Student: How does a binder grip a surface where greasy side chains lie among charges of both signs? That is the problem at this site on the enamine deaminase RidA.

The target sequence is: MSDREIIVPPTMELIMDRAGYAPAVRVGNTLYCSGQVGRTRDMEVILNPEAQFIACWENLRTVLAEAGCTFDDIVDMTTYHVSMSEHMPVFRDVKNRLFPRGQCAWTCIGVAELAHPGLLLEIKCIAVIRQP

The starting minibinder, 74 residues long, is: NEELREEAREALMTAQNLARELQEKGDKLPEAHRKLALRQLKQFAKRANEARDAAGDTDESDVFRFADYGLEGQ

Co-folded model of the target and the binder:
Amino acid sequence: MSDREIIVPPTMELIMDRAGYAPAVRVGNTLYCSGQVGRTRDMEVILNPEAQFIACWENLRTVLAEAGCTFDDIVDMTTYHVSMSEHMPVFRDVKNRLFPRGQCAWTCIGVAELAHPGLLLEIKCIAVIRQP
Amino acid sequence: NEELREEAREALMTAQNLARELQEKGDKLPEAHRKLALRQLKQFAKRANEARDAAGDTDESDVFRFADYGLEGQ
């Protein structure tokens, strides 16, 4: 508890202030990442599905990198999908290009909606910081 | 550097998807959607090209060009 560290990339300081949550919290060697969605740095939803999914992964990479992590440090991932059957092929294509090894525990679930109109994907993960 | 290369790649992919949508659908998109996509395209195109340059990438095929999608002057 006393070792809690807030991880906030410089490009997400406004998001944290406005949304009232941290991009990630580190406890010891474990990084608890808040869910990421395909929004711009100005918090605008990207409506094109493939572009939205790419931006979602980019936002996650940015948070992980701030803690010295990569996608390979993810140990547990939950993905939330709106209209999952329709968009899964595009999601899978993007994931295969950006996270080809995909070596983490993964729960994939369809939901009725996400926090803002137009969002189709949210990715939440837990990473472990591998350090000397 | 690897982080710049990843940023450039991801921004380029995003820009290409937005540009393709605008090229293929054009005026068939609701006007608000088209304006939003075009503004976001400009942001990602700029980011992609700047990150590419900062990473020292000289491959001309990695440069985003509005003309390739018929969007110059938009």

Tutor: Each contact has to repay the cost of displacing water. All structures and binding effects here are computed predictions, with no laboratory measurement behind them. We compare each variant with the reference, the best design so far.

Student: In the binder's first helix, Arg9 hydrogen-bonds to the backbone of target Arg97. What does glutamate in place of Arg9 do to the interaction?

Tutor: It is predicted to loosen it greatly, and no reliable binding arrangement emerges. Arginine probably donates its bond to a backbone carbonyl, which glutamate cannot do. The start remains the reference.

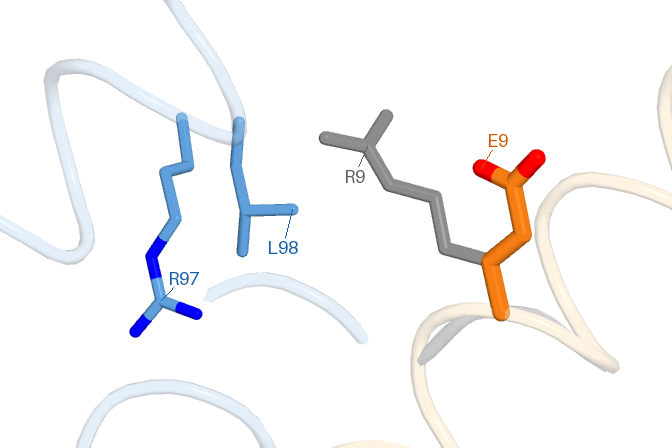
Glutamate in place of binder Arg9, with the old side chain gray, the new one orange, and target Arg97 and Leu98 blue. Dashes in these pictures mark polar contacts in a single prediction; only those that persist from model to model count as bonds in the text.

Student: Binder Glu3 grazes target Arg61 and Ala65, while Glu10 pairs with Arg61 but lies against the target's negative Glu58. Is complex formation favoured by arginine in place of Glu3 with phenylalanine in place of Glu10?

Tutor: Strongly favoured, by prediction, and this becomes the reference. Arg3 rests on target Ala65, and Phe10 nestles among target Trp57, Glu58, Arg61, Phe71 and Leu98. Binder Met13 loses touch with target Arg97, and binder Arg47 loses its salt bridge to Glu58. Trading charge repulsion for aromatic packing plausibly outweighs those losses, though the mutations come together.

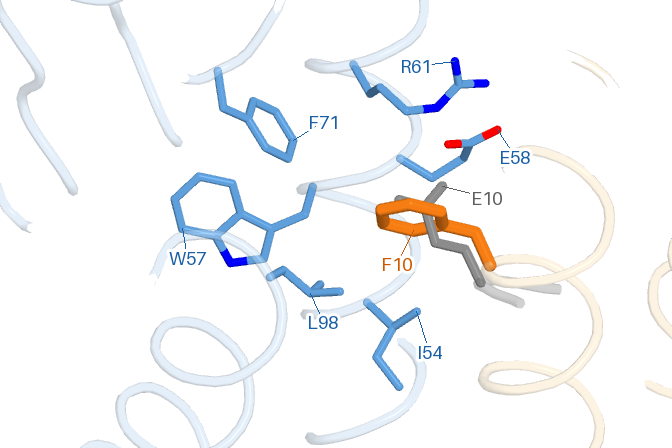
Phenylalanine in place of binder Glu10, among target Ile54, Trp57, Glu58, Arg61, Phe71 and Leu98.

Student: The binder's own Glu50, in its second helix, has no lasting target contact. With aspartate in place of Glu50, does the variant hold on as well?

Tutor: Just about as well, as modelled. Aspartate also stays clear of the target, so its shorter reach probably matters little. We keep the reference.

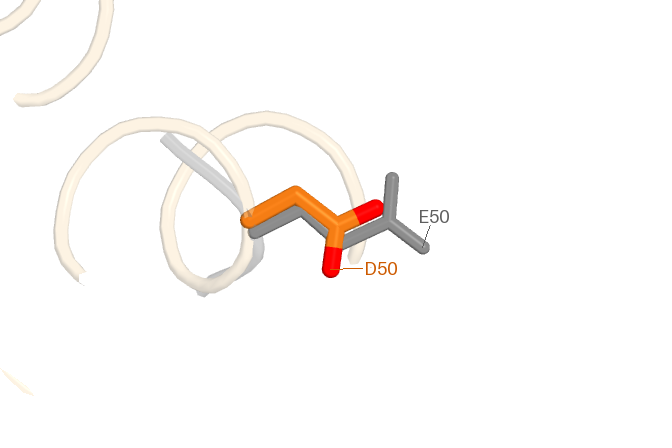
Aspartate in place of binder Glu50, with no target residue near enough to draw.

Student: Binder Arg3 touches target Ala65, and Arg47, in the second helix, lies against the target's equally positive Arg41. What do glutamate in place of Arg3 and threonine in place of Arg47 do?

Tutor: They tighten the predicted interaction, and both carry forward. The restored Glu3 forms a salt bridge with target Arg61, while Thr47 makes no persistent contact. The gain could come from the new charge pair, the relieved repulsion, or both.

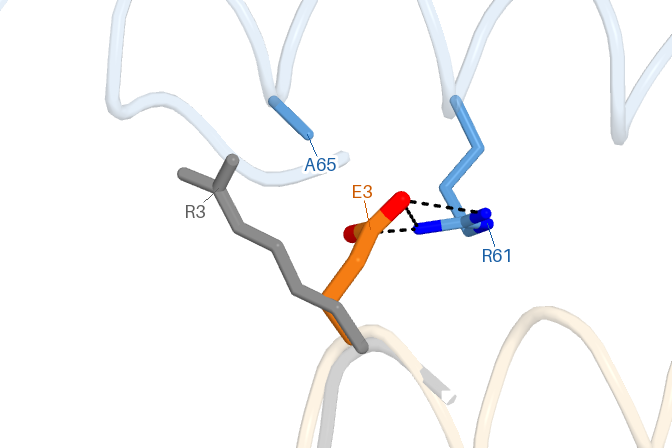
Glutamate in place of binder Arg3, near target Arg61 and Ala65.

Student: Binder Phe10 occupies the pocket by target Trp57, and Leu36, in the second helix, leans on target Leu47. Is complex formation favoured by aspartate in place of Phe10 with phenylalanine in place of Leu36?

Tutor: Heavily disfavoured in the prediction, with no dependable placement for the binder. Aspartate would remove the ring and put negative charge beside target Glu58, a likely penalty, although the bulkier Phe36 may contribute.

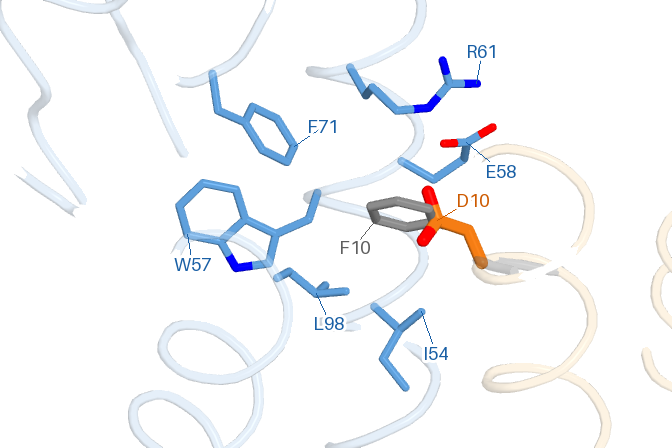
Aspartate in place of binder Phe10, with target residues including Trp57, Glu58 and Phe71.

Student: Binder Met13 lies against target Ile54 and Leu98. Does a variant with isoleucine in place of Met13 hold on as well?

Tutor: No, it is expected to hold on less well. Isoleucine keeps Ile54 but loses Leu98. Both side chains are hydrophobic, so methionine's longer, flexible reach seems to be what counts.

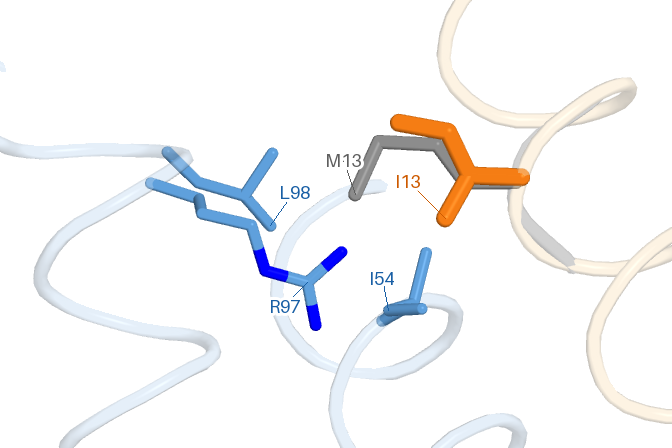
Isoleucine in place of binder Met13, near target Ile54, Arg97 and Leu98.

Student: What happens with asparagine in place of Phe10, the binder's pocket residue, plus asparagine in place of Glu21, which hydrogen-bonds to target Asn48?

Tutor: The computed interaction loosens sharply, leaving no trustworthy structure of the complex. Even a neutral polar group may be a poor substitute for the ring, but shortening residue 21 could also cost its hydrogen bond.

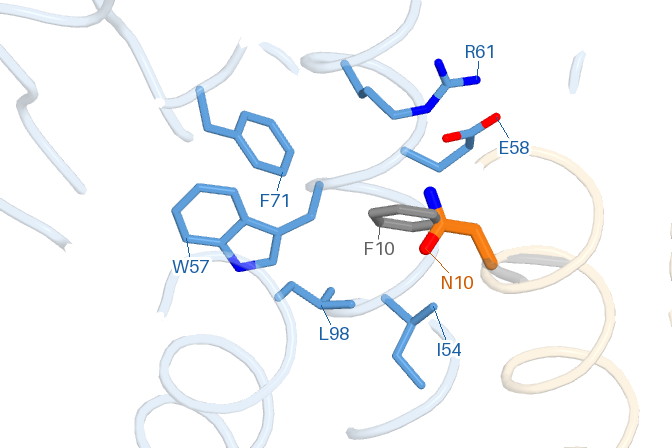
Asparagine in place of binder Phe10, with target residues including Trp57, Phe71 and Leu98.

Student: In the second helix, binder Arg39 forms a salt bridge with target Glu44, and Phe44 covers target Thr40 and Ile46. Do leucine in place of Arg39 and tyrosine in place of Phe44 favour or disfavour the complex?

Tutor: They are predicted to disfavour it greatly, and the binder's position becomes uncertain. Leucine cannot make the salt bridge, and tyrosine adds a hydroxyl to accommodate. This variant alone cannot separate those explanations.

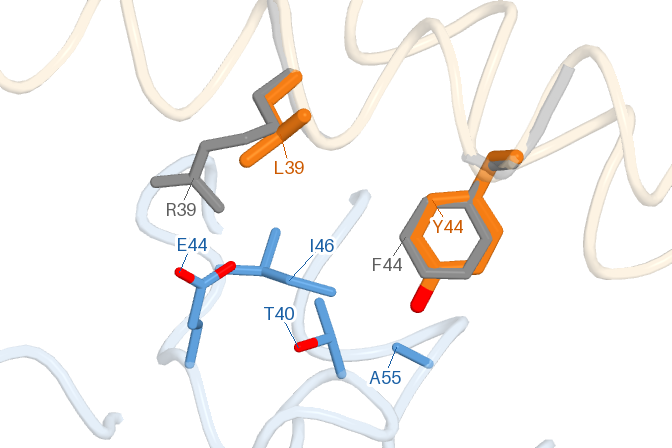
Leucine in place of binder Arg39 and tyrosine in place of Phe44, near target Thr40, Glu44, Ile46 and Ala55.

Student: Binder Phe10 sits in its pocket, while Arg20 has no regular partner. With tryptophan in place of Phe10 and valine in place of Arg20, does the binder hold on as well?

Tutor: No, its modelled grip is weaker. Tryptophan keeps the pocket contacts and adds target Ile54, while Val20 stays unengaged, so the contacts don't explain the loss. The larger ring may fit awkwardly, or valine may destabilize the helix.

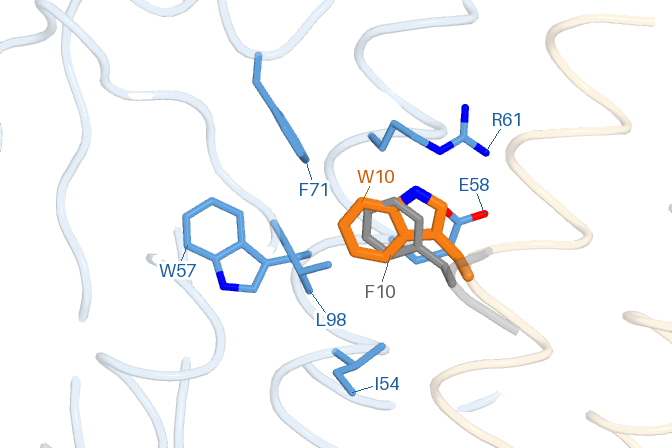
Tryptophan in place of binder Phe10, among target Ile54, Trp57, Glu58, Arg61, Phe71 and Leu98.

Student: Back to the binder's salt bridge with target Glu44. What does tyrosine in place of Arg39 do alone?

Tutor: It greatly loosens the predicted interaction. Tyrosine only brushes Glu44, and the binder shifts. Its Phe10 gains target Ala51 and Ile54, and its Met13 gains Ala51, but its Glu3 and Glu6 lose target Arg61, and its Glu7 loses target Arg41. The Arg39 salt bridge appears to help position the whole binder.

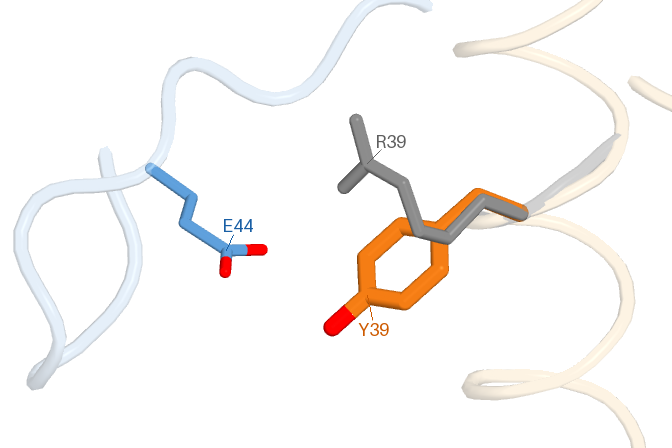
Tyrosine in place of binder Arg39, beside target Glu44.

Student: Binder Leu18 touches target Ala51, and binder Leu36 touches target Leu47. Is complex formation favoured by tyrosine in place of Leu18 with serine in place of Leu36?

Tutor: Strongly disfavoured, as computed. Tyr18 hydrogen-bonds to the target backbone at Leu47 and Asn48, but Ser36 scarcely reaches Leu47. Binder Phe10 gains target Ile54 and binder Asn17 bonds to target Glu50, yet the same glutamates again lose target Arg61 and Arg41. The new bonds apparently cannot repay the lost packing and charge pairs.

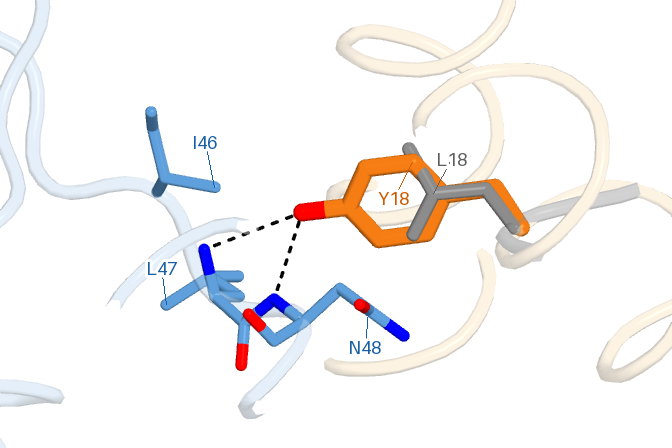
Tyrosine in place of binder Leu18, near target Ile46, Leu47 and Asn48.

Student: Binder Met13 spans target Ile54 and Leu98, while Thr14 skims target Ala51, Ile54 and Ala55. With aspartate in place of Met13 and arginine in place of Thr14, does the binder hold on as well?

Tutor: No, far less well by prediction, with no convincing bound arrangement. Aspartate would set a charge against hydrophobic side chains, and arginine may be too large for its space. Either could be responsible.

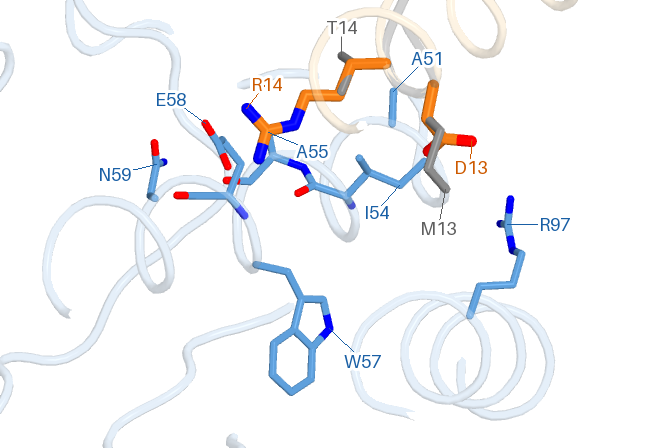
Aspartate in place of binder Met13 and arginine in place of Thr14, with target residues including Ala51, Ile54 and Ala55.

Student: Binder Glu3 pairs with target Arg61. What does aspartate in place of Glu3 do to the interaction?

Tutor: Nothing notable; the modelled interaction holds. Aspartate makes the same salt bridge, so either length seems to serve. Glu3 stays.

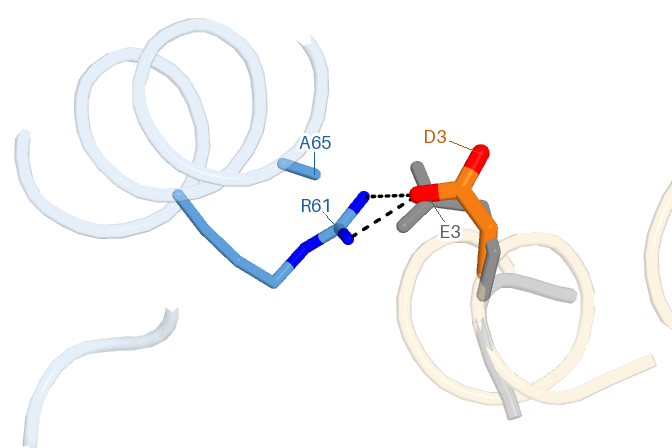
Aspartate in place of binder Glu3, near target Arg61 and Ala65.

Student: Binder Asn17, in the first helix, rests against target Glu50 and Ala51. Is complex formation favoured by alanine in place of Asn17?

Tutor: Favoured, the prediction says, and this becomes the reference. Alanine keeps both contacts, and binder Thr14 settles onto Ala51, although binder Arg20 approaches the target's positive Arg97. A small, helix-friendly side chain probably permits a closer fit.

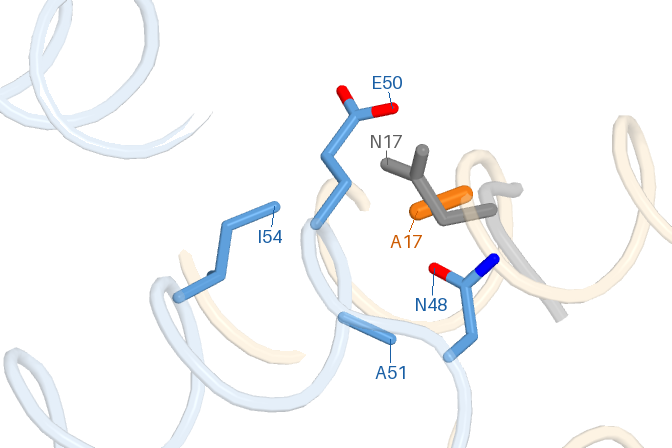
Alanine in place of binder Asn17, near target Asn48, Glu50, Ala51 and Ile54.

Student: Binder Phe44 covers target Thr40 and Ile46. With only tyrosine in place of Phe44, does the variant hold on as well?

Tutor: Yes, about as well in the prediction, with the same contacts. That suggests losing Arg39 is the main cost in the earlier paired variant. The reference keeps Phe44.

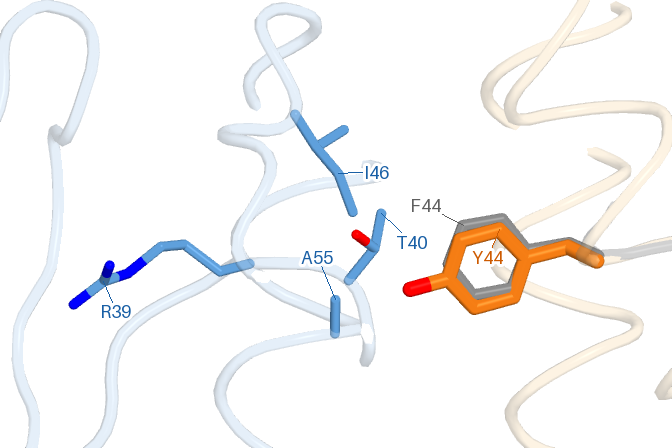
Tyrosine in place of binder Phe44, near the target's Arg39, Thr40, Ile46 and Ala55.

Student: Binder Glu6 lies along target Arg61, and binder Lys25 has no stable contact. What do leucine in place of Glu6 and glutamate in place of Lys25 do?

Tutor: Little changes in the computed interaction, so neither is kept. Leu6 still touches Arg61, and Glu25 stays free of the target. The contact at position 6 seems not to need a charge.

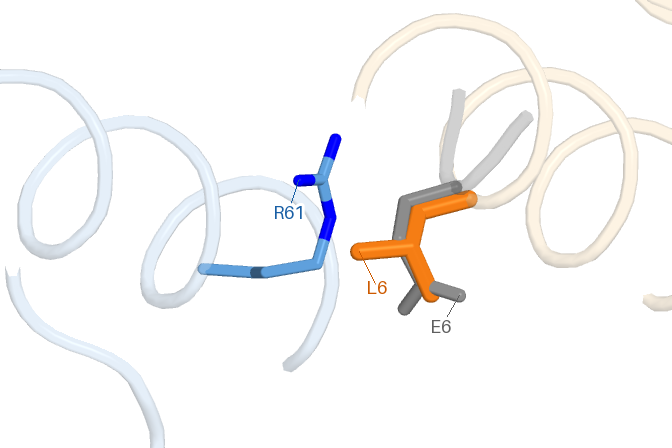
Leucine in place of binder Glu6, beside target Arg61.

Student: Binder Glu3 and Glu6 both meet target Arg61. Is complex formation favoured or disfavoured by tyrosine in place of Glu3 with alanine in place of Glu6?

Tutor: Neither; predicted formation is essentially unaffected, and the reference stands. Tyr3 trades the salt bridge for contact with target Ala65, perhaps an even exchange, while Ala6 still touches Arg61.

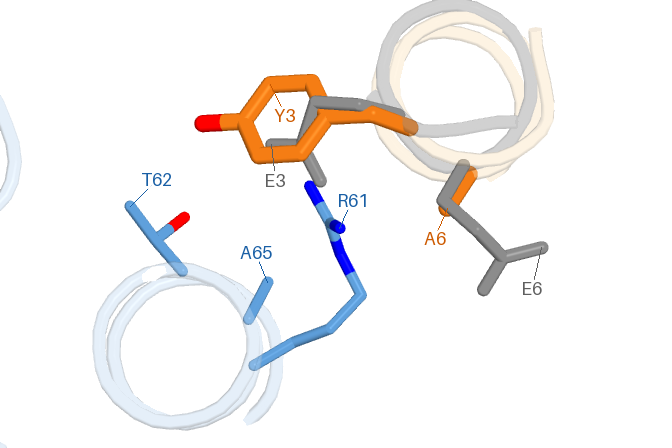
Tyrosine in place of binder Glu3 and alanine in place of Glu6, near target Arg61, Thr62 and Ala65.

Student: Which design comes out best overall?

Tutor: The one with phenylalanine in place of Glu10, alanine in place of Asn17 and threonine in place of Arg47. It is predicted to bind far better than the start, with a confidently modelled interface.

Its sequence is: NEELREEARFALMTAQALARELQEKGDKLPEAHRKLALRQLKQFAKTANEARDAAGDTDESDVFRFADYGLEGQ

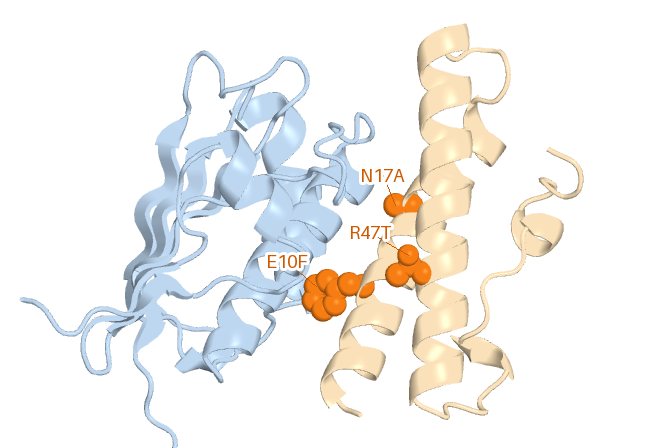
The whole final complex, with the target pale blue, the binder pale orange and side chains that differ from the start as orange spheres.

Student: So what does this target want from a binder?

Tutor: On the binder's first helix, the predictions favour phenylalanine at 10, facing target Trp57, Phe71 and Leu98, although that position never changes alone. They also favour a long, flexible methionine at 13, a small alanine at 17, and arginine at 9 for the backbone of target Arg97.

On the second helix, they favour arginine at 39 opposite target Glu44, and accept phenylalanine or tyrosine at 44. Paired mutations suggest, less firmly, keeping the leucines at 18 and 36 and avoiding positive charge at 47, beside target Arg41. Binder positions 3 and 6 tolerate variety.

Above all, the predictions argue against giving up binder Arg9 or Arg39, or putting small polar side chains into the hydrophobic centre at 10 and 13.